# Reshaping a nanobody against a chagasin-domain protein

The target, a bacterial protein with a chagasin domain (proteinase inhibitor family I42): MAEINPIVVMGVAGKVVDLPVAQGPATGYSWVLDLPPGVVRVEDAPAKQSDSEKLLGASASGAMRVVAPKGNYRLTARLVRPWEPDNPATTMLIDLVIG

The starting binder, a nanobody: QVQLVESGGGLVQPGGSLRLSCAASGSLGSDKLHGWYRQAPGKQRELVAHILYDGNARYADSVKGRFTISRDNAKNTVYLQMNSLKPEDTAVYYCNERKITRLGNVYVATNEDQSWGQGTQVTVSS

The two are predicted to dock like this:
Amino acid sequence: MAEINPIVVMGVAGKVVDLPVAQGPATGYSWVLDLPPGVVRVEDAPAKQSDSEKLLGASASGAMRVVAPKGNYRLTARLVRPWEPDNPATTMLIDLVIG
Amino acid sequence: QVQLVESGGGLVQPGGSLRLSCAASGSLGSDKLHGWYRQAPGKQRELVAHILYDGNARYADSVKGRFTISRDNAKNTVYLQMNSLKPEDTAVYYCNERKITRLGNVYVATNEDQSWGQGTQVTVSS
Repeated sequence: MAEINPIVVMGVAGKVVDLPVAQGPATGYSWVLDLPPGVVRVEDAPAKQSDSEKLLGASASGAMRVVAPKGNYRLTARLVRPWEPDNPATTMLIDLVIG
Repeated sequence: QVQLVESGGGLVQPGGSLRLSCAASGSLGSDKLHGWYRQAPGKQRELVAHILYDGNARYADSVKGRFTISRDNAKNTVYLQMNSLKPEDTAVYYCNERKITRLGNVYVATNEDQSWGQGTQVTVSS
């Protein structure tokens, strides 16, 4: 069943925003972000604490991260095999709200 | 948990107006995202509009300039004012509430822990 509403992520202008998208282990699939103008991808969160991390609110391991000015943006994340980038297994819509 | 009850739907001519209401059984709260969605026969449910406690609202492109979402905290009610209605606006309209939670260094509203109303029919027909 397709996603019926976008996930909404709320952040602050000029601050790094962790997206709810991180690469999974050994699946053969990778997440690819399609970013609108103004949204800049930065280095992913460290991939660590291999599941020992259970703190609510802690940064997600391996999370893809962006920075953007104040505004509302629609991001698309596509889960693809690297050799078939135009044939995604799934697509996630993200409404990024930067205040 | 929270109960959402929509009202205000009906049959209207093209160019007409309707105001939908969504009464919540509890406080709208600053930790909630409220929205209106619609589903036409044979189509997927789609976002029409959503609103945060601070008034930040987002609209689907197909309704921008014609629809306005608002909230009344004293009455625990979310509204959708629909103007200049077209036949393609014909659908069941649903009220939605999603909890805002922390994920890492940000706040998110996911598809978990959400509530839906039972829907109200809007039919735009000449």

Numbering runs sequentially along each chain, without an antibody scheme. The binder's CDR3 lies along the target strand carrying V8, V9 and M10 and reaches the target loop from V16 to P20. Its CDR2 faces target R74 and D95.

Every structure and outcome here comes from computation, and none from the bench. Each mutant is built on and compared with the incumbent, the best design so far. Substitutions always refer to the binder.

## The CDR3 loop

If R102S is made, would you expect a stronger or weaker binder?

Result: Weaker, in the prediction. Binder R102 has no lasting contact with the target, yet with serine here the complex cannot be modelled reliably. The contacts do not explain the loss.

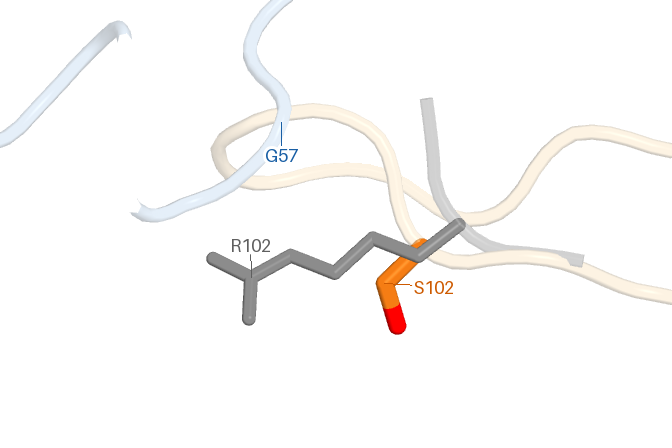
R102S near target G57, with the old side chain gray, the new one orange and target residues blue. In every panel, a dashed line is a polar contact in that particular model; a bond that most other predictions lack is treated as absent in the text.

How would you characterise the impact of R98I on the bound state?

Result: It is predicted to be destabilised. Binder R98 hydrogen-bonds to the backbone of target P6, which an isoleucine side chain cannot do. No dependable pose emerges, suggesting that this bond helps anchor CDR3.

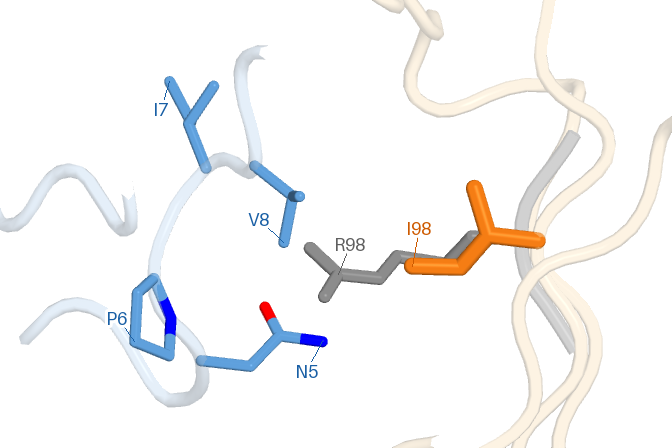
R98I laid onto the incumbent's pose, beside target N5, P6, I7 and V8.

Does V106S improve binding to the target?

Result: Yes, a large predicted improvement, and this mutant becomes the incumbent. Valine rests against target V9 and V17. Serine keeps the V17 contact and hydrogen-bonds to the backbone of target D18. Binder N105 gives up its bonds to the target's V16 and D18 backbone, while binder L103 gains contact with target D18 and L19. A small hydroxyl probably suits this exposed backbone and lets the loop settle differently.

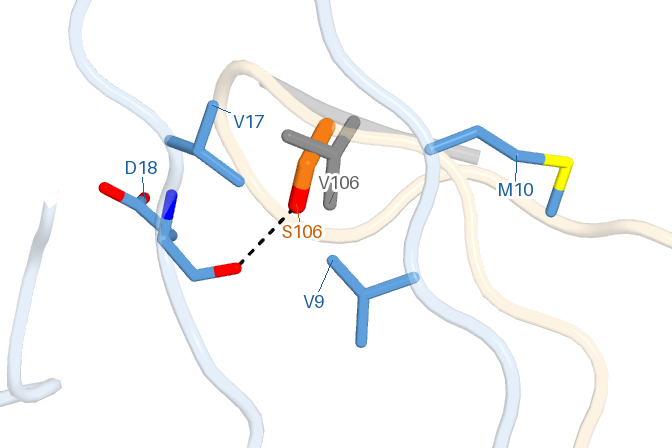
V106S beside target V9, M10, V17 and D18.

A quick check on L103R: gain, loss or wash?

Result: A predicted loss. Leucine lies across target D18, L19 and P20, whereas arginine only grazes D18. Even with an aspartate nearby, this patch seems to favor nonpolar surface over positive charge.

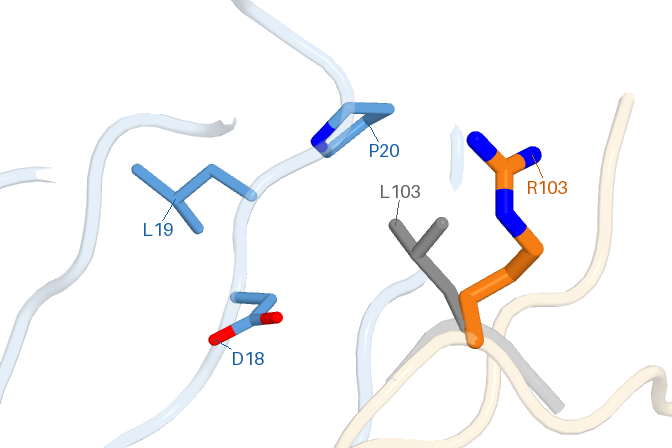
L103R beside target D18, L19 and P20.

What does Y107I do to binding?

Result: Predicted binding is about unchanged, so tyrosine stays. Both residues lean on target M10 and pair with it backbone to backbone, an interaction that needs no aromatic ring. A new contact between binder R45 and target E3 brings no evident benefit.

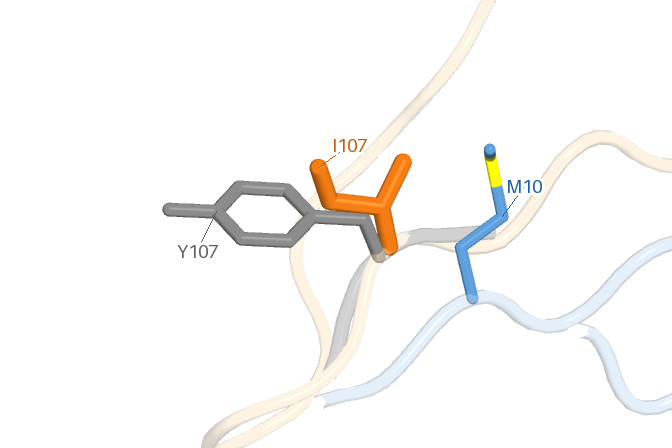
Y107I beside target M10.

Is I100M a gain-of-affinity substitution?

Result: No, modelled affinity is much the same, and isoleucine stays. Methionine takes over the contact with target M10, as another hydrophobic side chain might. Binder Y107 loses its packing on that residue and binder N111 its bond to the backbone of target N5, at little apparent cost.

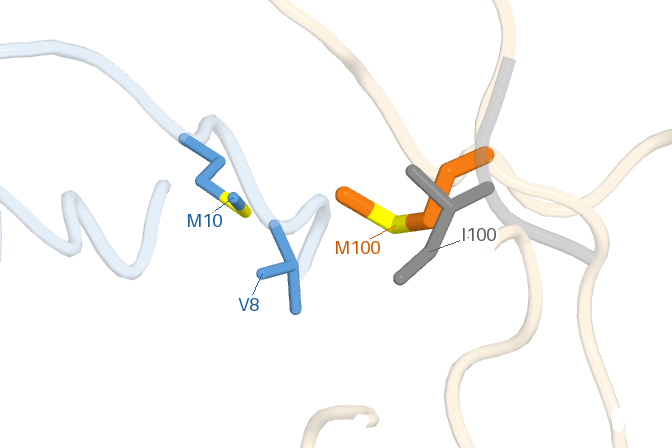
I100M beside target V8 and M10.

## The three CDRs across the target's strands

Would R58L/G104K/A109W make a stronger or weaker binder?

Result: Far weaker, by prediction. In CDR2, position 58 trades contact with target N72 for M10. In CDR3, lysine at 104 only brushes target D18, as glycine does, while tryptophan at 109 keeps the backbone bond to target V8 and presses on V8 and M10.

The pose moves. Binder L33, R98 and I100 lose their respective contacts with target V8, P6 and M10, and binder K64 approaches the like-charged target K70. Crowding by tryptophan is plausible, but no substitution is tested alone.

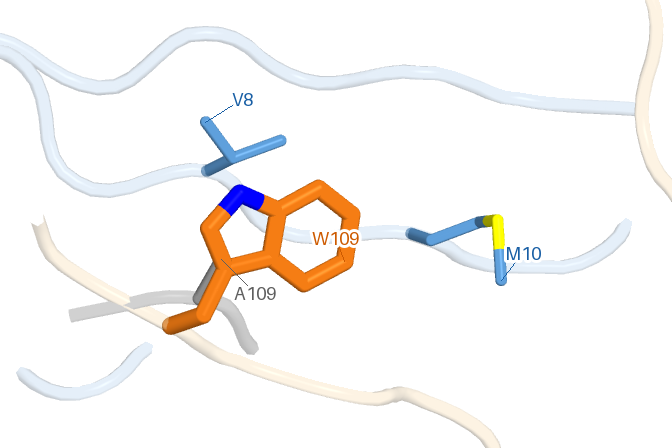
A109W beside target V8 and M10.

How does L33F/R98V/G104D affect the bound state?

Result: It is predicted to be greatly destabilised, with no trustworthy pose. In the incumbent, L33 of CDR1 touches target V8, R98 bonds to target N5 and the P6 backbone, and G104 skims target D18. Losing the arginine echoes R98I, though a bulkier phenylalanine or an aspartate near target D18 could also contribute.

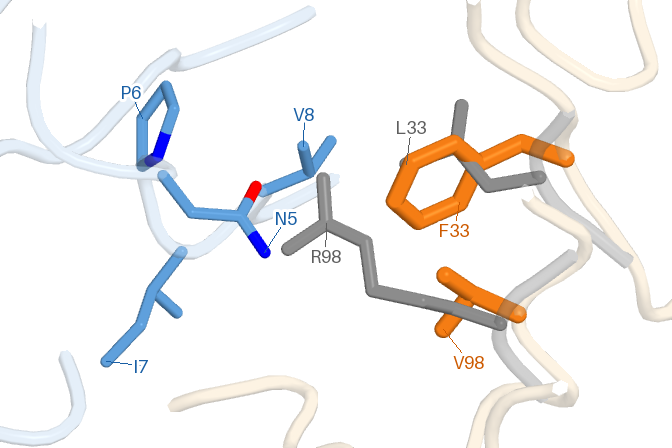
R98V and L33F laid onto the incumbent's pose, beside target N5, P6, I7 and V8.

## The middle of CDR3 and the CDR2 face

Does the L103Y mutant bind better than the incumbent?

Result: Yes, it is predicted to, and it takes over as incumbent. Tyrosine keeps leucine's contacts with target D18, L19 and P20, extends to target S59, A60 and A63, and hydrogen-bonds to the S59 backbone. The backbone of binder N105 now bonds to target D18, and binder V108 meets target P20. The ring probably supplies the packing that arginine lacks, with enough reach to bridge two target loops.

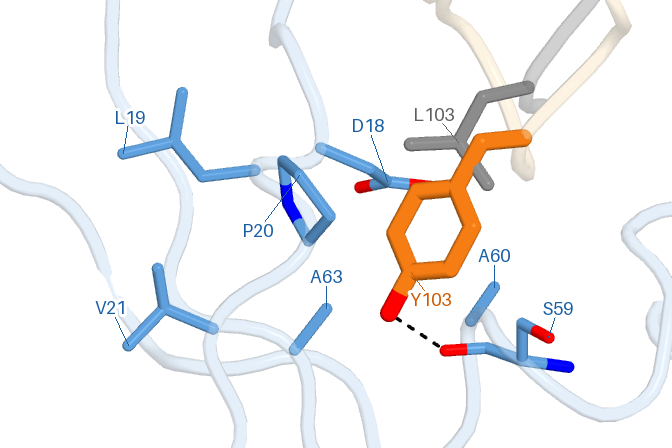
L103Y among target D18, L19, P20, S59, A60 and A63.

What about S106Y: gain, loss or wash?

Result: A large predicted loss. Tyrosine lies against target V17 and D18 but lacks serine's bond to the D18 backbone. The binder shifts, so that its Y37 leaves target N5 and its R58 moves from target D95 to V97. The ring is probably too large to put its hydroxyl where serine's sits.

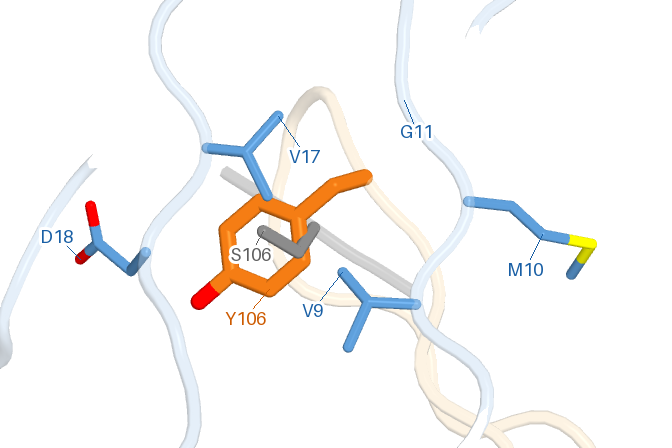
S106Y beside target V9, M10, V17 and D18.

What does H50V, in CDR2, do to binding?

Result: It impairs predicted binding. Histidine touches target V8 and hydrogen-bonds to target D95, while valine contacts target V97 instead. Binder R58 also leaves target D95, and binder L47 moves against it. That carboxylate apparently prefers a polar partner to hydrocarbon.

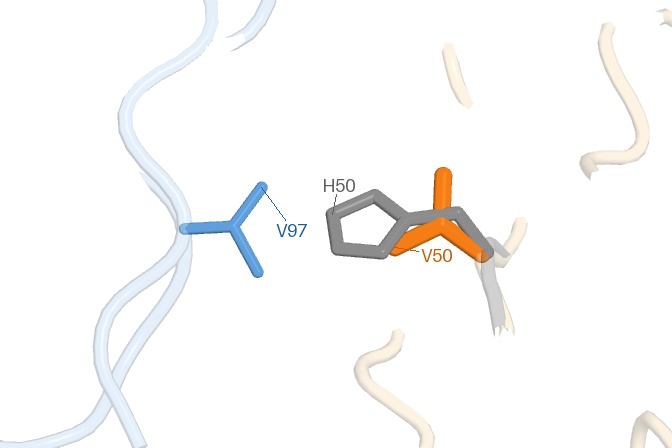
H50V beside target V97, with the incumbent laid onto the mutant's pose.

Does S106D raise affinity?

Result: No, it lowers computed affinity. Aspartate touches target V17 but loses the bond to the target's D18 backbone. Binder N105 and V108 also let go of target D18 and P20, and new bonds to the backbone of target G57 and A60 do not compensate. Unlike serine, a charged aspartate cannot donate a hydrogen bond, and it may be repelled by target D18.

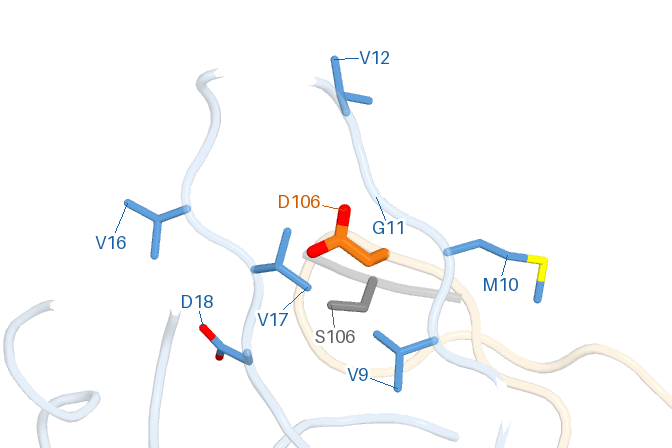
S106D beside target V9, M10, V16, V17 and D18.

With I100N, would you expect a stronger or weaker binder?

Result: Weaker, as modelled. Asparagine still touches target M10, so the contacts alone do not explain it. Since methionine is tolerated here, the likely problem is a polar amide against a greasy side chain.

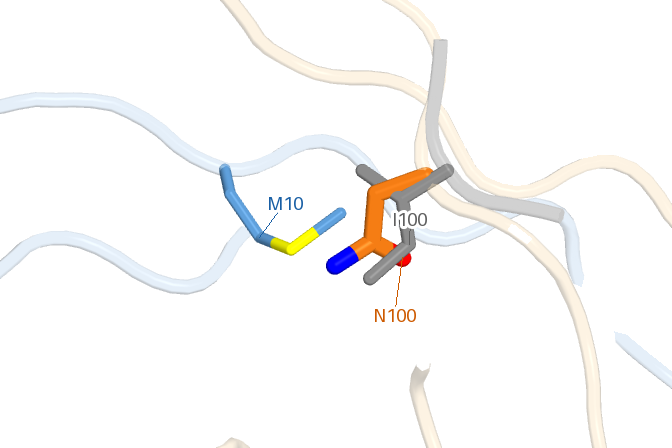
I100N beside target M10.

What is the impact of N105R on the bound state?

Result: Its predicted stability is essentially unaltered, and asparagine stays. The binder's backbone bond to target D18 persists. Arginine adds packing on D18 and a salt bridge to target E53, but also nears the positive target R65. Attraction and repulsion may cancel.

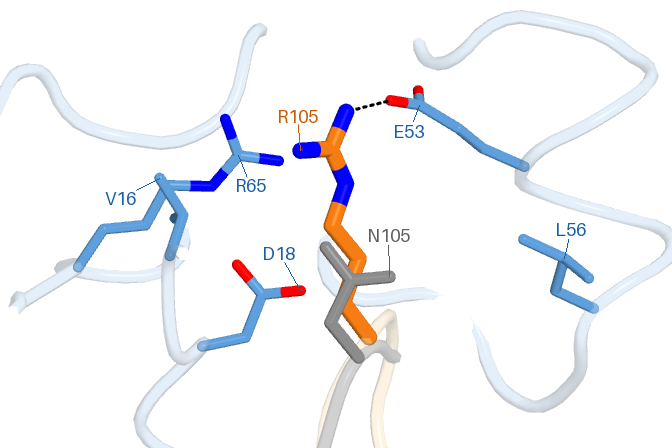
N105R among target V16, D18, E53, L56 and R65.

## CDR2 and the CDR3 flank

Does Y59N/N111E/D113Y change binding for better or worse?

Result: For the better, in the prediction, and all three substitutions pass into the new incumbent. Binder positions 59 in CDR2 and 113 in CDR3 make no persistent target contact before or after. At 111, asparagine bonds to target E3 and N5, while glutamate keeps only a bond to N5.

Elsewhere, binder E46 meets target A2, binder L47 pairs its backbone with target E3, and binder H50 packs against target D95. Binder Y37 and R58 lose their packing on target N5 and D95, respectively. The gain may come from the target's N-terminus settling against the framework, but no single substitution can be credited.

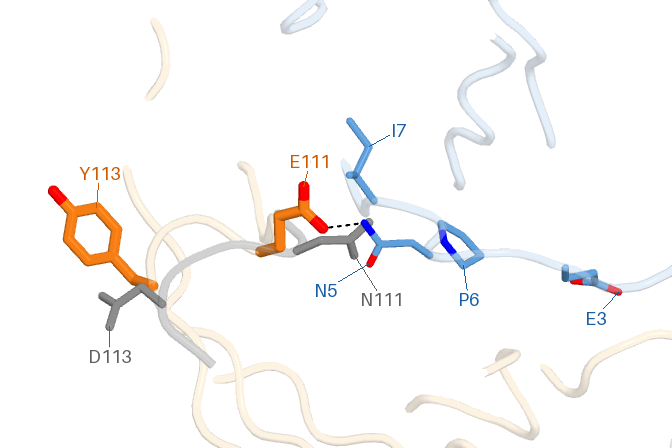
N111E and D113Y, shown with target E3, N5, P6 and I7.

And N56H/N105H/T110V: gain, loss or wash?

Result: A large computed loss. In CDR2, histidine at 56 keeps the bond to target N72 and adds packing on N72 and V97, while binder L52 loses target V97. In CDR3, histidine at 105 keeps the backbone bond to target D18 but drops asparagine's bond to target S59. Valine at 110 retains little of threonine's contact with target I7. These modest changes neither clearly explain so large a drop nor single out a cause.

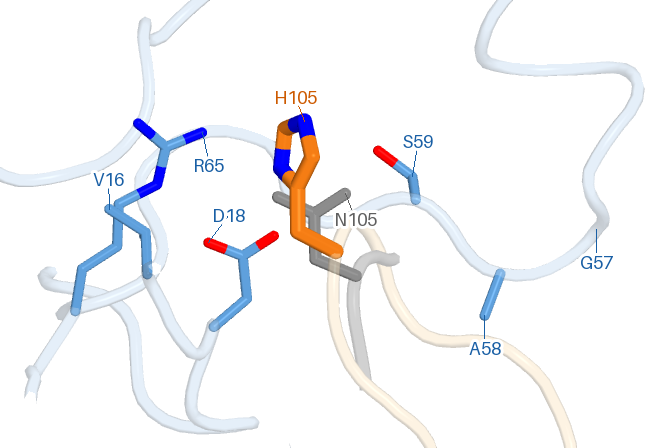
N105H among target V16, D18, G57, S59 and R65.

What does R58P do to binding?

Result: It weakens predicted binding. In this incumbent, arginine forms salt bridges with target E3 and D95, despite the nearby target R74. Proline offers only packing on target N72 and V97. Binder Q44, E46 and L47 lose their hold on target I4, A2 and E3, while contacts form around target N5 instead. The lost charge pairing is a likely cause, and proline may also strain the binder's backbone.

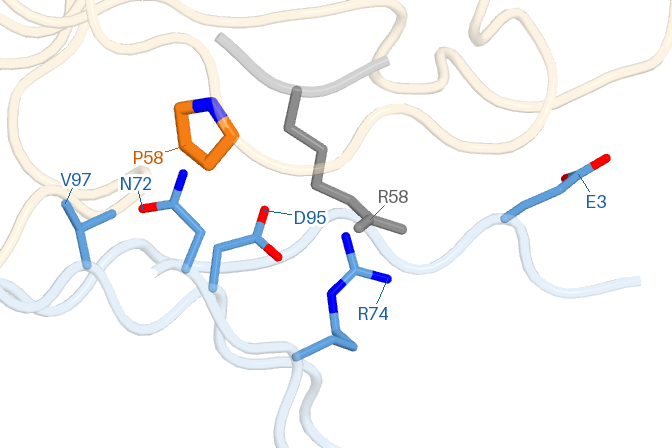
R58P among target E3, N72, R74, D95 and V97.

## The assembled interface

The best design carries Y59N/L103Y/V106S/N111E/D113Y. It is predicted to bind far better than the starting nanobody, with a confidently modelled interface.

Its sequence: QVQLVESGGGLVQPGGSLRLSCAASGSLGSDKLHGWYRQAPGKQRELVAHILYDGNARNADSVKGRFTISRDNAKNTVYLQMNSLKPEDTAVYYCNERKITRYGNSYVATEEYQSWGQGTQVTVSS

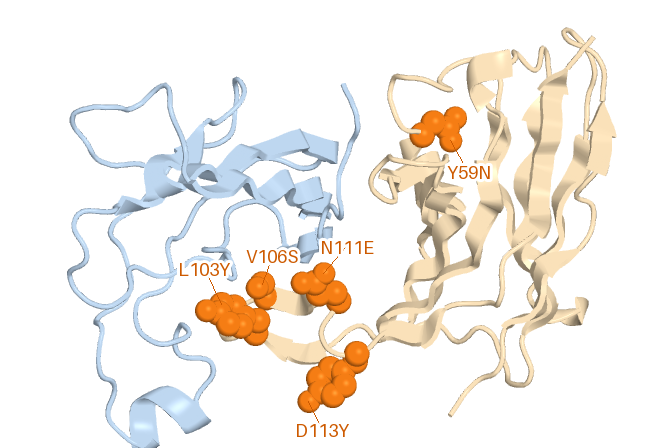
The final complex, with the target pale blue, the binder pale orange and side chains that differ from the start as orange spheres.

## What this target wants

The predictions favor a CDR3 that pairs its backbone with target M10 and V8 through binder positions 107 and 109. Tyrosine and isoleucine serve about equally at 107. Position 100 wants a hydrophobic side chain against target M10, and 98 an arginine to reach target N5 and the P6 backbone.

Around target D18, they favor a small, neutral hydrogen-bond donor at binder 106 and a tyrosine at 103 that spans from target P20 toward A60. On the CDR2 side, they favor histidine at 50 facing target D95 and arginine at 58 bridging target D95 and E3. N59, E111 and Y113 in the binder are supported only as a set.

The models argue against bulk or negative charge at binder 106, arginine at 103, a polar amide at 100, and nonpolar replacements for H50, R58 or R98. R102 is also worth keeping, although no contact shows why.